# Fitting a helical minibinder to a DinB-like protein

A tryptophan, offering a broad aromatic face and a hydrogen-bond donor, stands out among the helices and loops of this site. It belongs to the target, a bacterial DinB-like domain-containing protein, and the binder is a helical miniprotein of 65 residues.

Target: MATAQEPLIAVMYSPGNVQREDSIVAAKDDAIQELETAYQQFRGKIADLSDDAYREQWLGTWSLSELLAHMEGWWREMAGGFARVAAGQRPTPEGVSYTDADAWNEKFTQKTTAGKDALTAWDAGYGEYVSAARALPDDQYGVDSANGKPRIGNRLLQGAGVHHFAEHEEQLDAWLAGRTS

Starting binder: MKTKEEKFREKVRKILRRFVKEGYITEEEAEEIEKEYMKYARETGNWDQTLSSLYPAILYVALNQ

Folding the sequences together gives this model.
């Protein structure tokens, strides 16, 4: 069985970067910087698209407006998760499940103003999510040395954060490559 | 030539394997998420759109550990 590693305080390393092995702050800051880079990259691809482009259906029944509303919805939900954890509570309210894809996506996409106004809401949702992540204490990030599993801050960041951007950016790139001006 | 269903399953498995490797979910949890997402995708026919909710489902499982 794996043995205990260095004490959490003594280790305080970013698990994904050898240059950050010595600080829990580096683990949080690294994760948030990675997220900011993904956000700016994704945003750069859509910021100058026309209102009509935002309305065009290309991802099943979704347009870009619905995709952005979907992403915003999960950011705001996870900002709530960060806030609950910061208050000493469970990240997910009792009786809530996030695995019913149709119900959650419908809930988030029903509220979208069609067209480019979705970008403003998307930016605001991202800001709320990142602000909530920054407010969660540094010791809630990193890897739990007792079991090798990511701490709650990383869990809240990854499900709606960097990996979520990467998947949607892949979908976005495929659509943009096929479009005519 | 792979079907839409085969392509979707491969994408789902690739994403789930990454989260297993990174310690967010177990192999057993990944298998259950895959089953649910295959069911949703078949029932709706919205393969790409259904994929968009996979990350929140993984998040839910990861948050309950």
């Amino acid at each position: 069985m794996a043995t205990a590693q260095e004490p959490l305080i003594a280790v305080m390393y970013s698990p994904g970067n050898v240059q950050r092995e010595d600080s829990i702050v580096a683990a949080k800051d690294d994760a948030i910087q990675e997220l900011e880079t993904a956000y700016q990259q994704f945003r750069g691809k859509i910021a100058d698209l026309s209102d009509d482009a935002y309305r065009e259906q290309w991802l099943g029944t979704w347009s870009l407006s619905e995709l952005l509303a979907h992403m915003e919805g999960w950011w705001r939900e996870m900002a709530g998760g960060f806030a609950r954890v910061a208050a000493g509570q469970r990240p997910t309210p009792e009786g809530v499940s996030y695995t019913d894809a149709d119900a959650w996506n419908e809930k988030f996409t029903q509220k979208t103003t069609a067209g480019k106004d979705a970008l403003t809401a998307w930016d605001a949702g991202y800001g709320e999510y990142v602000s909530a992540a920054r407010a969660l204490p540094d010791d809630q990030y990193g890897v739990d040395s007792a079991n090798g599993k990511p701490r709650i801050g990383n869990r809240l960041l990854q499900g709606a954060g960097v990996h979520h951007f990467a998947e949607h950016e892949e979908q976005l790139d495929a659509w943009l490559a096929g479009r005519t001006s | 030539m792979k079907t839409k269903e085969e392509k979707f399953r491969e994408k789902v498995r690739k994403i789930l394997r990454r989260f297993v490797k990174e310690g967010y979910i177990t192999e057993e949890e990944a298998e259950e998420i895959e089953k649910e997402y295959m069911k949703y995708a078949r029932e709706t026919g919205n393969w790409d759109q259904t994929l968009s909710s996979l990350y929140p489902a993984i998040l839910y499982v990861a948050l309950n550990q």

All structures and outcomes here come from computational comparison of modelled interfaces, not from measurement. That tryptophan, the target's W74, lies against the binder's P56. Each candidate makes substitutions in the current lead, initially the starting binder, and is compared with it.

## 1. G23K and Q49E

The binder's loop residue G23 grazes the target's K149, P150 and R155. Q49, in helix 3, hydrogen-bonds to the target's T61 and rests against its W62. With both substitutions, the complex is likely about as tight as the current lead's, and neither is kept.

K23 remains peripheral. E49 leaves W62 but preserves the T61 bonds, suggesting that glutamate can stand in for the similarly shaped glutamine.

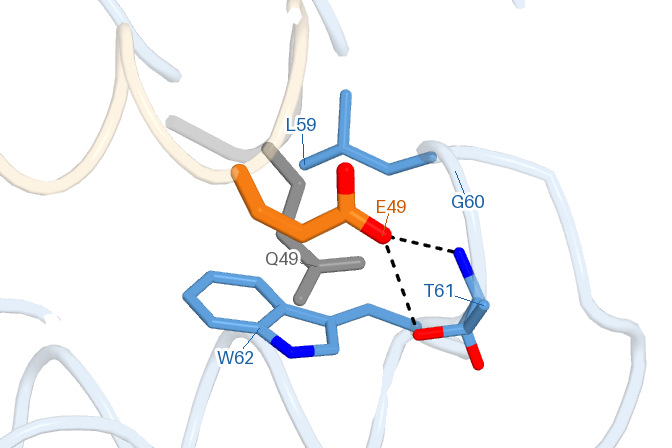
Q49E beside target residues T61 and W62, with the old side chain gray, the new one orange and the target blue. Only one of the repeated predictions is pictured each time, with dashes for its possible hydrogen bonds; some don't hold up in repeat predictions, and the text doesn't count them.

## 2. Q49L and A62W

Consider replacing both Q49, the partner of the target's T61, and helix 3's A62, whose backbone bonds to the target's R155. Predicted affinity is essentially unchanged, so the lead stays.

The binder settles differently: L49 meets the target's D102, and the new tryptophan finds no lasting partner. Fresh contacts, including a salt bridge from the binder's E29 to R155, may offset the lost bonds.

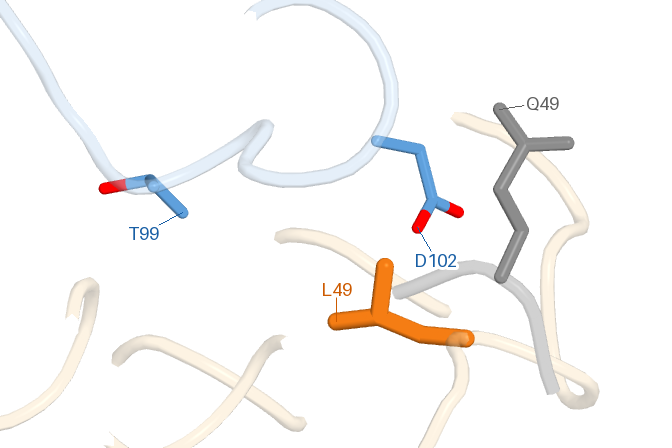
Q49L near target residues T99 and D102, with the old binder overlaid on the new pose.

## 3. G23K, Q49E, Y60W and A62S

The first pair returns alongside two helix 3 substitutions. Y60 lies along the target's loop at T92 and S97 to T99, while A62 bonds to its R155. The prediction classes this candidate as affinity-enhancing, and it becomes the current lead.

W60 contacts the target's T92, V96 and Y98, and S62 retains the backbone bond. Since G23K and Q49E were neutral together, the larger ring or the serine probably contributes, but their effects are not separated.

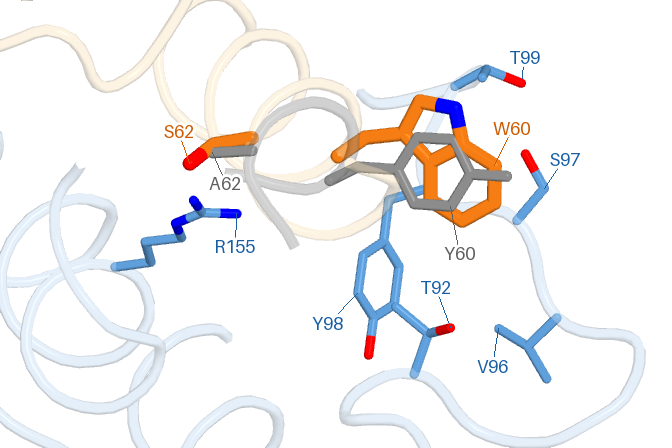
Y60W and A62S with target residues T92, V96, Y98 and R155.

## 4. R18Q

In the binder's helix 1, R18 lies against the target's H163 and hydrogen-bonds to it. The complex bearing R18Q is likely no tighter or looser, and arginine stays.

The shorter glutamine makes no persistent contact, which suggests that the arginine's bond adds little.

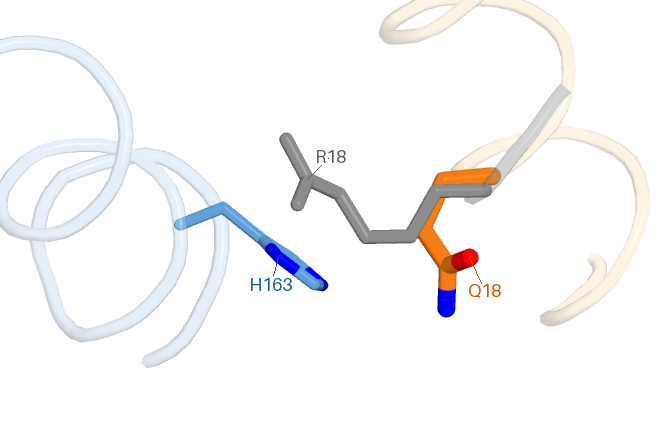
R18Q beside the target's H163.

## 5. F19Y and Y24I

Take the binder's F19, also against H163, and its loop residue Y24, against the target's P150, R155 and Q158. Replacing both leaves predicted affinity about level, and the lead is unchanged.

Y19 only brushes the target, and I24 keeps just Q158. Neither original ring appears indispensable here.

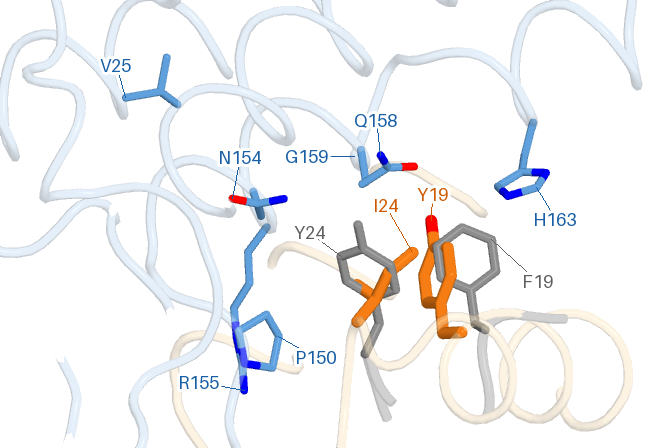
Y24I and F19Y with target residues P150, R155, Q158 and H163.

## 6. R18Y and Y40Q

R18 bonds to the target's H163, while Y40, in the binder's helix 2, touches and hydrogen-bonds to the target's D102. This pair is predicted to be strongly affinity-enhancing and is carried forward.

Y18 lies against H163. Q40 bonds to the target's backbone at T99, A101 and D102, and the binder's S53 gains a bond to W74. An amide both donates and accepts hydrogen bonds, so it plausibly suits exposed loop backbone, although the tyrosine may share the credit.

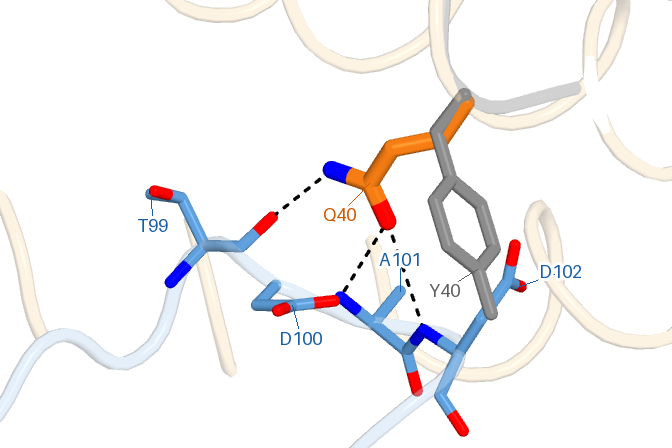
Y40Q at target residues T99 to D102, with the old binder overlaid on the new pose.

## 7. E49N

The binder's E49 bonds to the target's T61 and, through backbone, N105, while touching G60 and W62. With asparagine, the complex is likely looser, so glutamate stays.

N49 keeps those bonds, and its own contacts do not readily explain the decline. The shorter side chain may reposition the binder, whose E36 and A57 lose the target's T99.

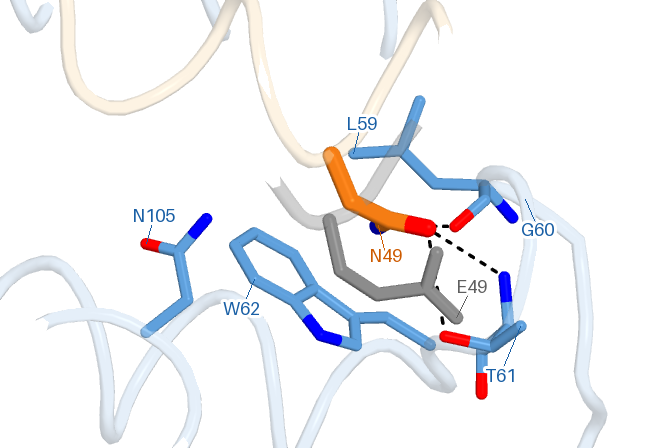
E49N among target residues L59, T61, W62 and N105.

## 8. E36Y

Consider E36, in the binder's helix 2, which hydrogen-bonds to the target's T99. Tyrosine here sharply lowers predicted affinity and is rejected.

Y36 finds no stable partner, and nearby Q40 loses its backbone bonds to T99 and D102. The glutamate therefore seems to support a wider polar network that the bulky ring cannot maintain.

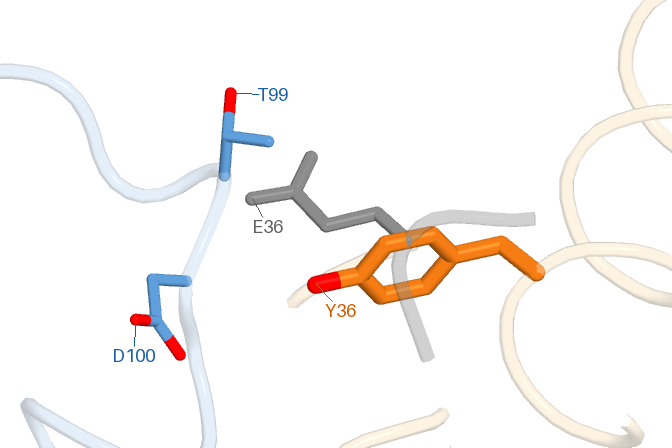
E36Y near target residues T99 and D100.

## 9. D48S and W60M

In helix 3, D48 touches the target's L59, while W60 now sits among its W74, E77, M78, T92 and Y98. The pair is predicted to be affinity-neutral and is not adopted.

S48 still touches L59, and M60 retains M78 and Y98. A flexible hydrophobic side chain apparently serves here about as well as the ring.

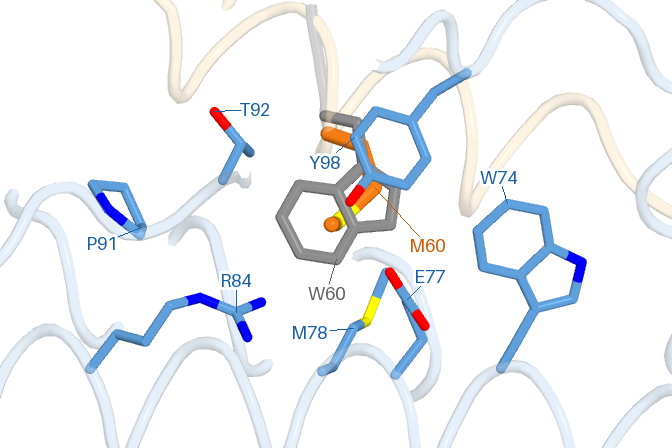
W60M with target residues W74, M78, T92 and Y98.

## 10. F19Q, Y24R, Q40L and D48Y

The binder's F19 touches the target's H163, Y24 its P150, R155 and Q158, and D48 its L59; Q40 bonds to the T99 loop. With all four replaced, the complex is likely much looser, and the lead stands.

Q19 scarcely reaches H163, R24 bonds to Q158, and Y48 covers L59 and G60. Leucine's side chain cannot reproduce Q40's hydrogen bonds, a plausible cause, though no substitution is isolated.

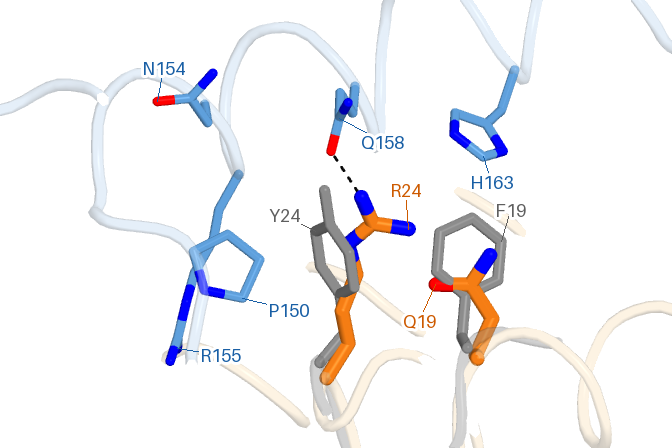
Y24R and F19Q with target residues P150, Q158 and H163.

## 11. Y37Q, Y55A, P56S and W60K

Take helix 2's Y37, against the target's A101, with three helix 3 residues: Y55 against H163 and E167, P56 against W74 and H164, and W60 beside W74 and M78. Changing them together greatly lowers predicted affinity, and none is kept.

The binder moves. Q37 disengages, A55 touches only H164, S56 bonds to W74, and K60 reaches only Y98 and T99. Lost hydrophobic bulk probably matters, but blame cannot be assigned individually.

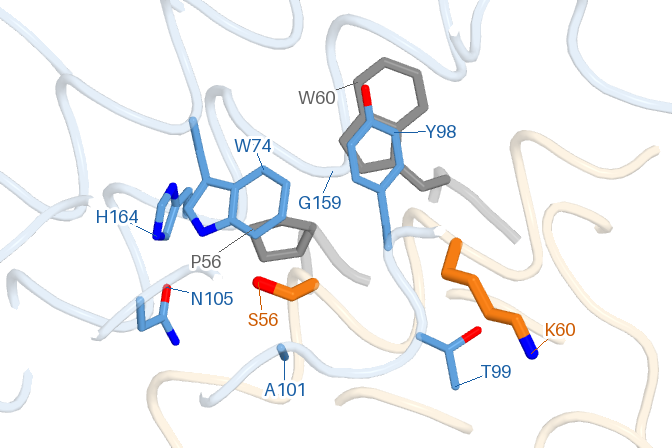
W60K and P56S with target residues W74, Y98, T99 and H164.

## 12. K11R

K11, in the binder's helix 1, forms salt bridges with the target's E167 and E170. The modelled effect of arginine is neutral, so lysine remains.

R11 pairs with E167 alone, suggesting that either positive side chain suits this acidic patch.

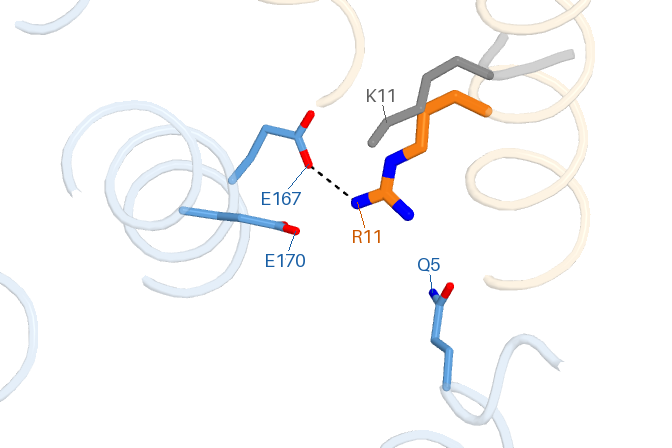
K11R beside target residues E167 and E170.

## 13. L59V

The binder's L59, in helix 3, lies along the target's R155, Q158 and G159. The complex bearing valine is likely tighter, and this candidate becomes the current lead.

V59 leaves Q158 and adds the target's M78, L156 and A160. Although smaller, the branched side chain seems to nestle better into this hydrophobic patch, where the target's glycine and alanine permit a close approach.

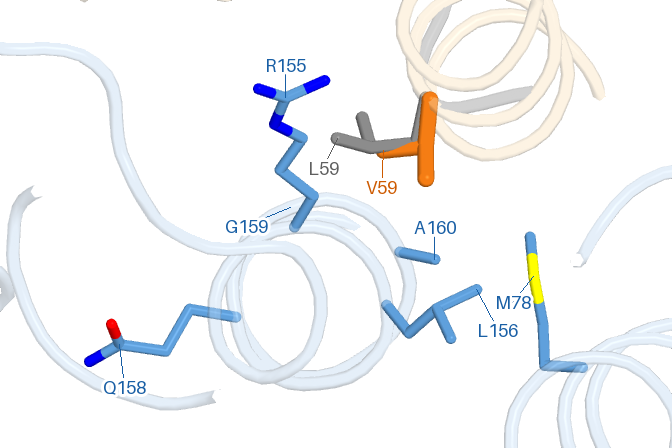
L59V among target residues M78, R155, L156, G159 and A160.

## 14. R17K and F19K

Consider two helix 1 residues: R17 has no regular partner, while F19 touches the target's G159 and H163. Lysine at both neither raises nor lowers predicted affinity appreciably, and the lead stays.

K17 remains unengaged. K19 lies against H163 and hydrogen-bonds to it, perhaps compensating for the missing ring.

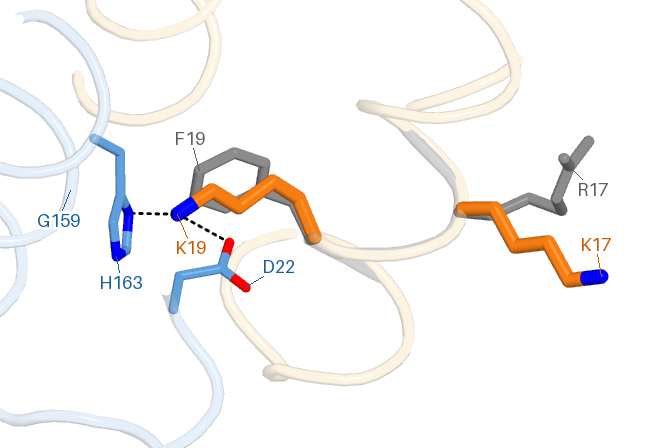
F19K and R17K near target residues G159 and H163.

## 15. Y24L, E36L, Y55L and S62V

The binder's Y24 touches the target's P150, R155 and G159, and Y55 its H163, H164 and E167; E36 bonds to T99 and S62 to R155. This set is predicted to be strongly affinity-reducing and is discarded.

L24 keeps only P150, while L55 and V62 preserve their partners. L36 loses the T99 bond, and Q40 its bond to D102. The resemblance to E36Y implicates position 36, without clearing the other substitutions.

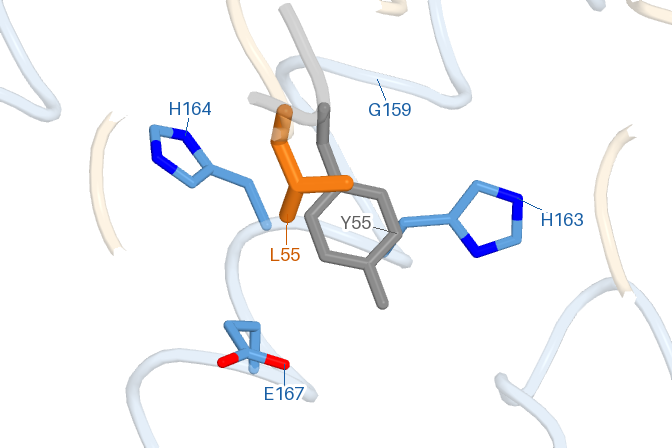
Y55L against target residues H163, H164 and E167.

## What the target asks of a binder

The best design is candidate 13, carrying R18Y, G23K, Y40Q, Q49E, L59V, Y60W and A62S. It is predicted to bind far better than the starting binder, with a confidently modelled interface.

Final binder: MKTKEEKFREKVRKILRYFVKEKYITEEEAEEIEKEYMKQARETGNWDETLSSLYPAIVWVSLNQ

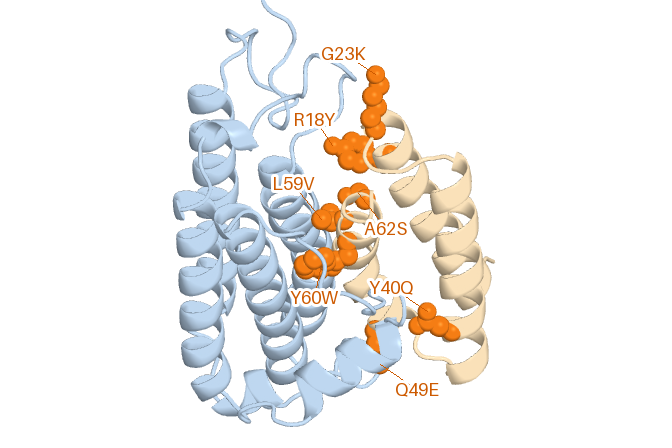
The final complex, with the target pale blue, the binder pale orange and side chains that differ from the start as orange spheres.

The predictions favor a hydrophobic face on the binder's helix 3: compact valine at 59 against the target's M78 and L156, and tryptophan or methionine at 60 near M78 and Y98. Y55 and P56 cover the target's H163, H164 and W74, though neither is tested alone.

Beside this face, they favor polar partners for the target's loops: glutamate at binder position 36 and glutamine at 40 for T99 to D102, and glutamate or glutamine at 49 for T61. Lysine or arginine at 11 complements the target's E167. Tyrosine at 18 accompanies the largest gain, while 19 and 24 tolerate some variation.

The changes to avoid, by these predictions, are tyrosine at 36 and asparagine at 49. Leucine at 36 or 40 and wholesale replacement of the helix 3 face are also suspect, on the evidence of combined substitutions.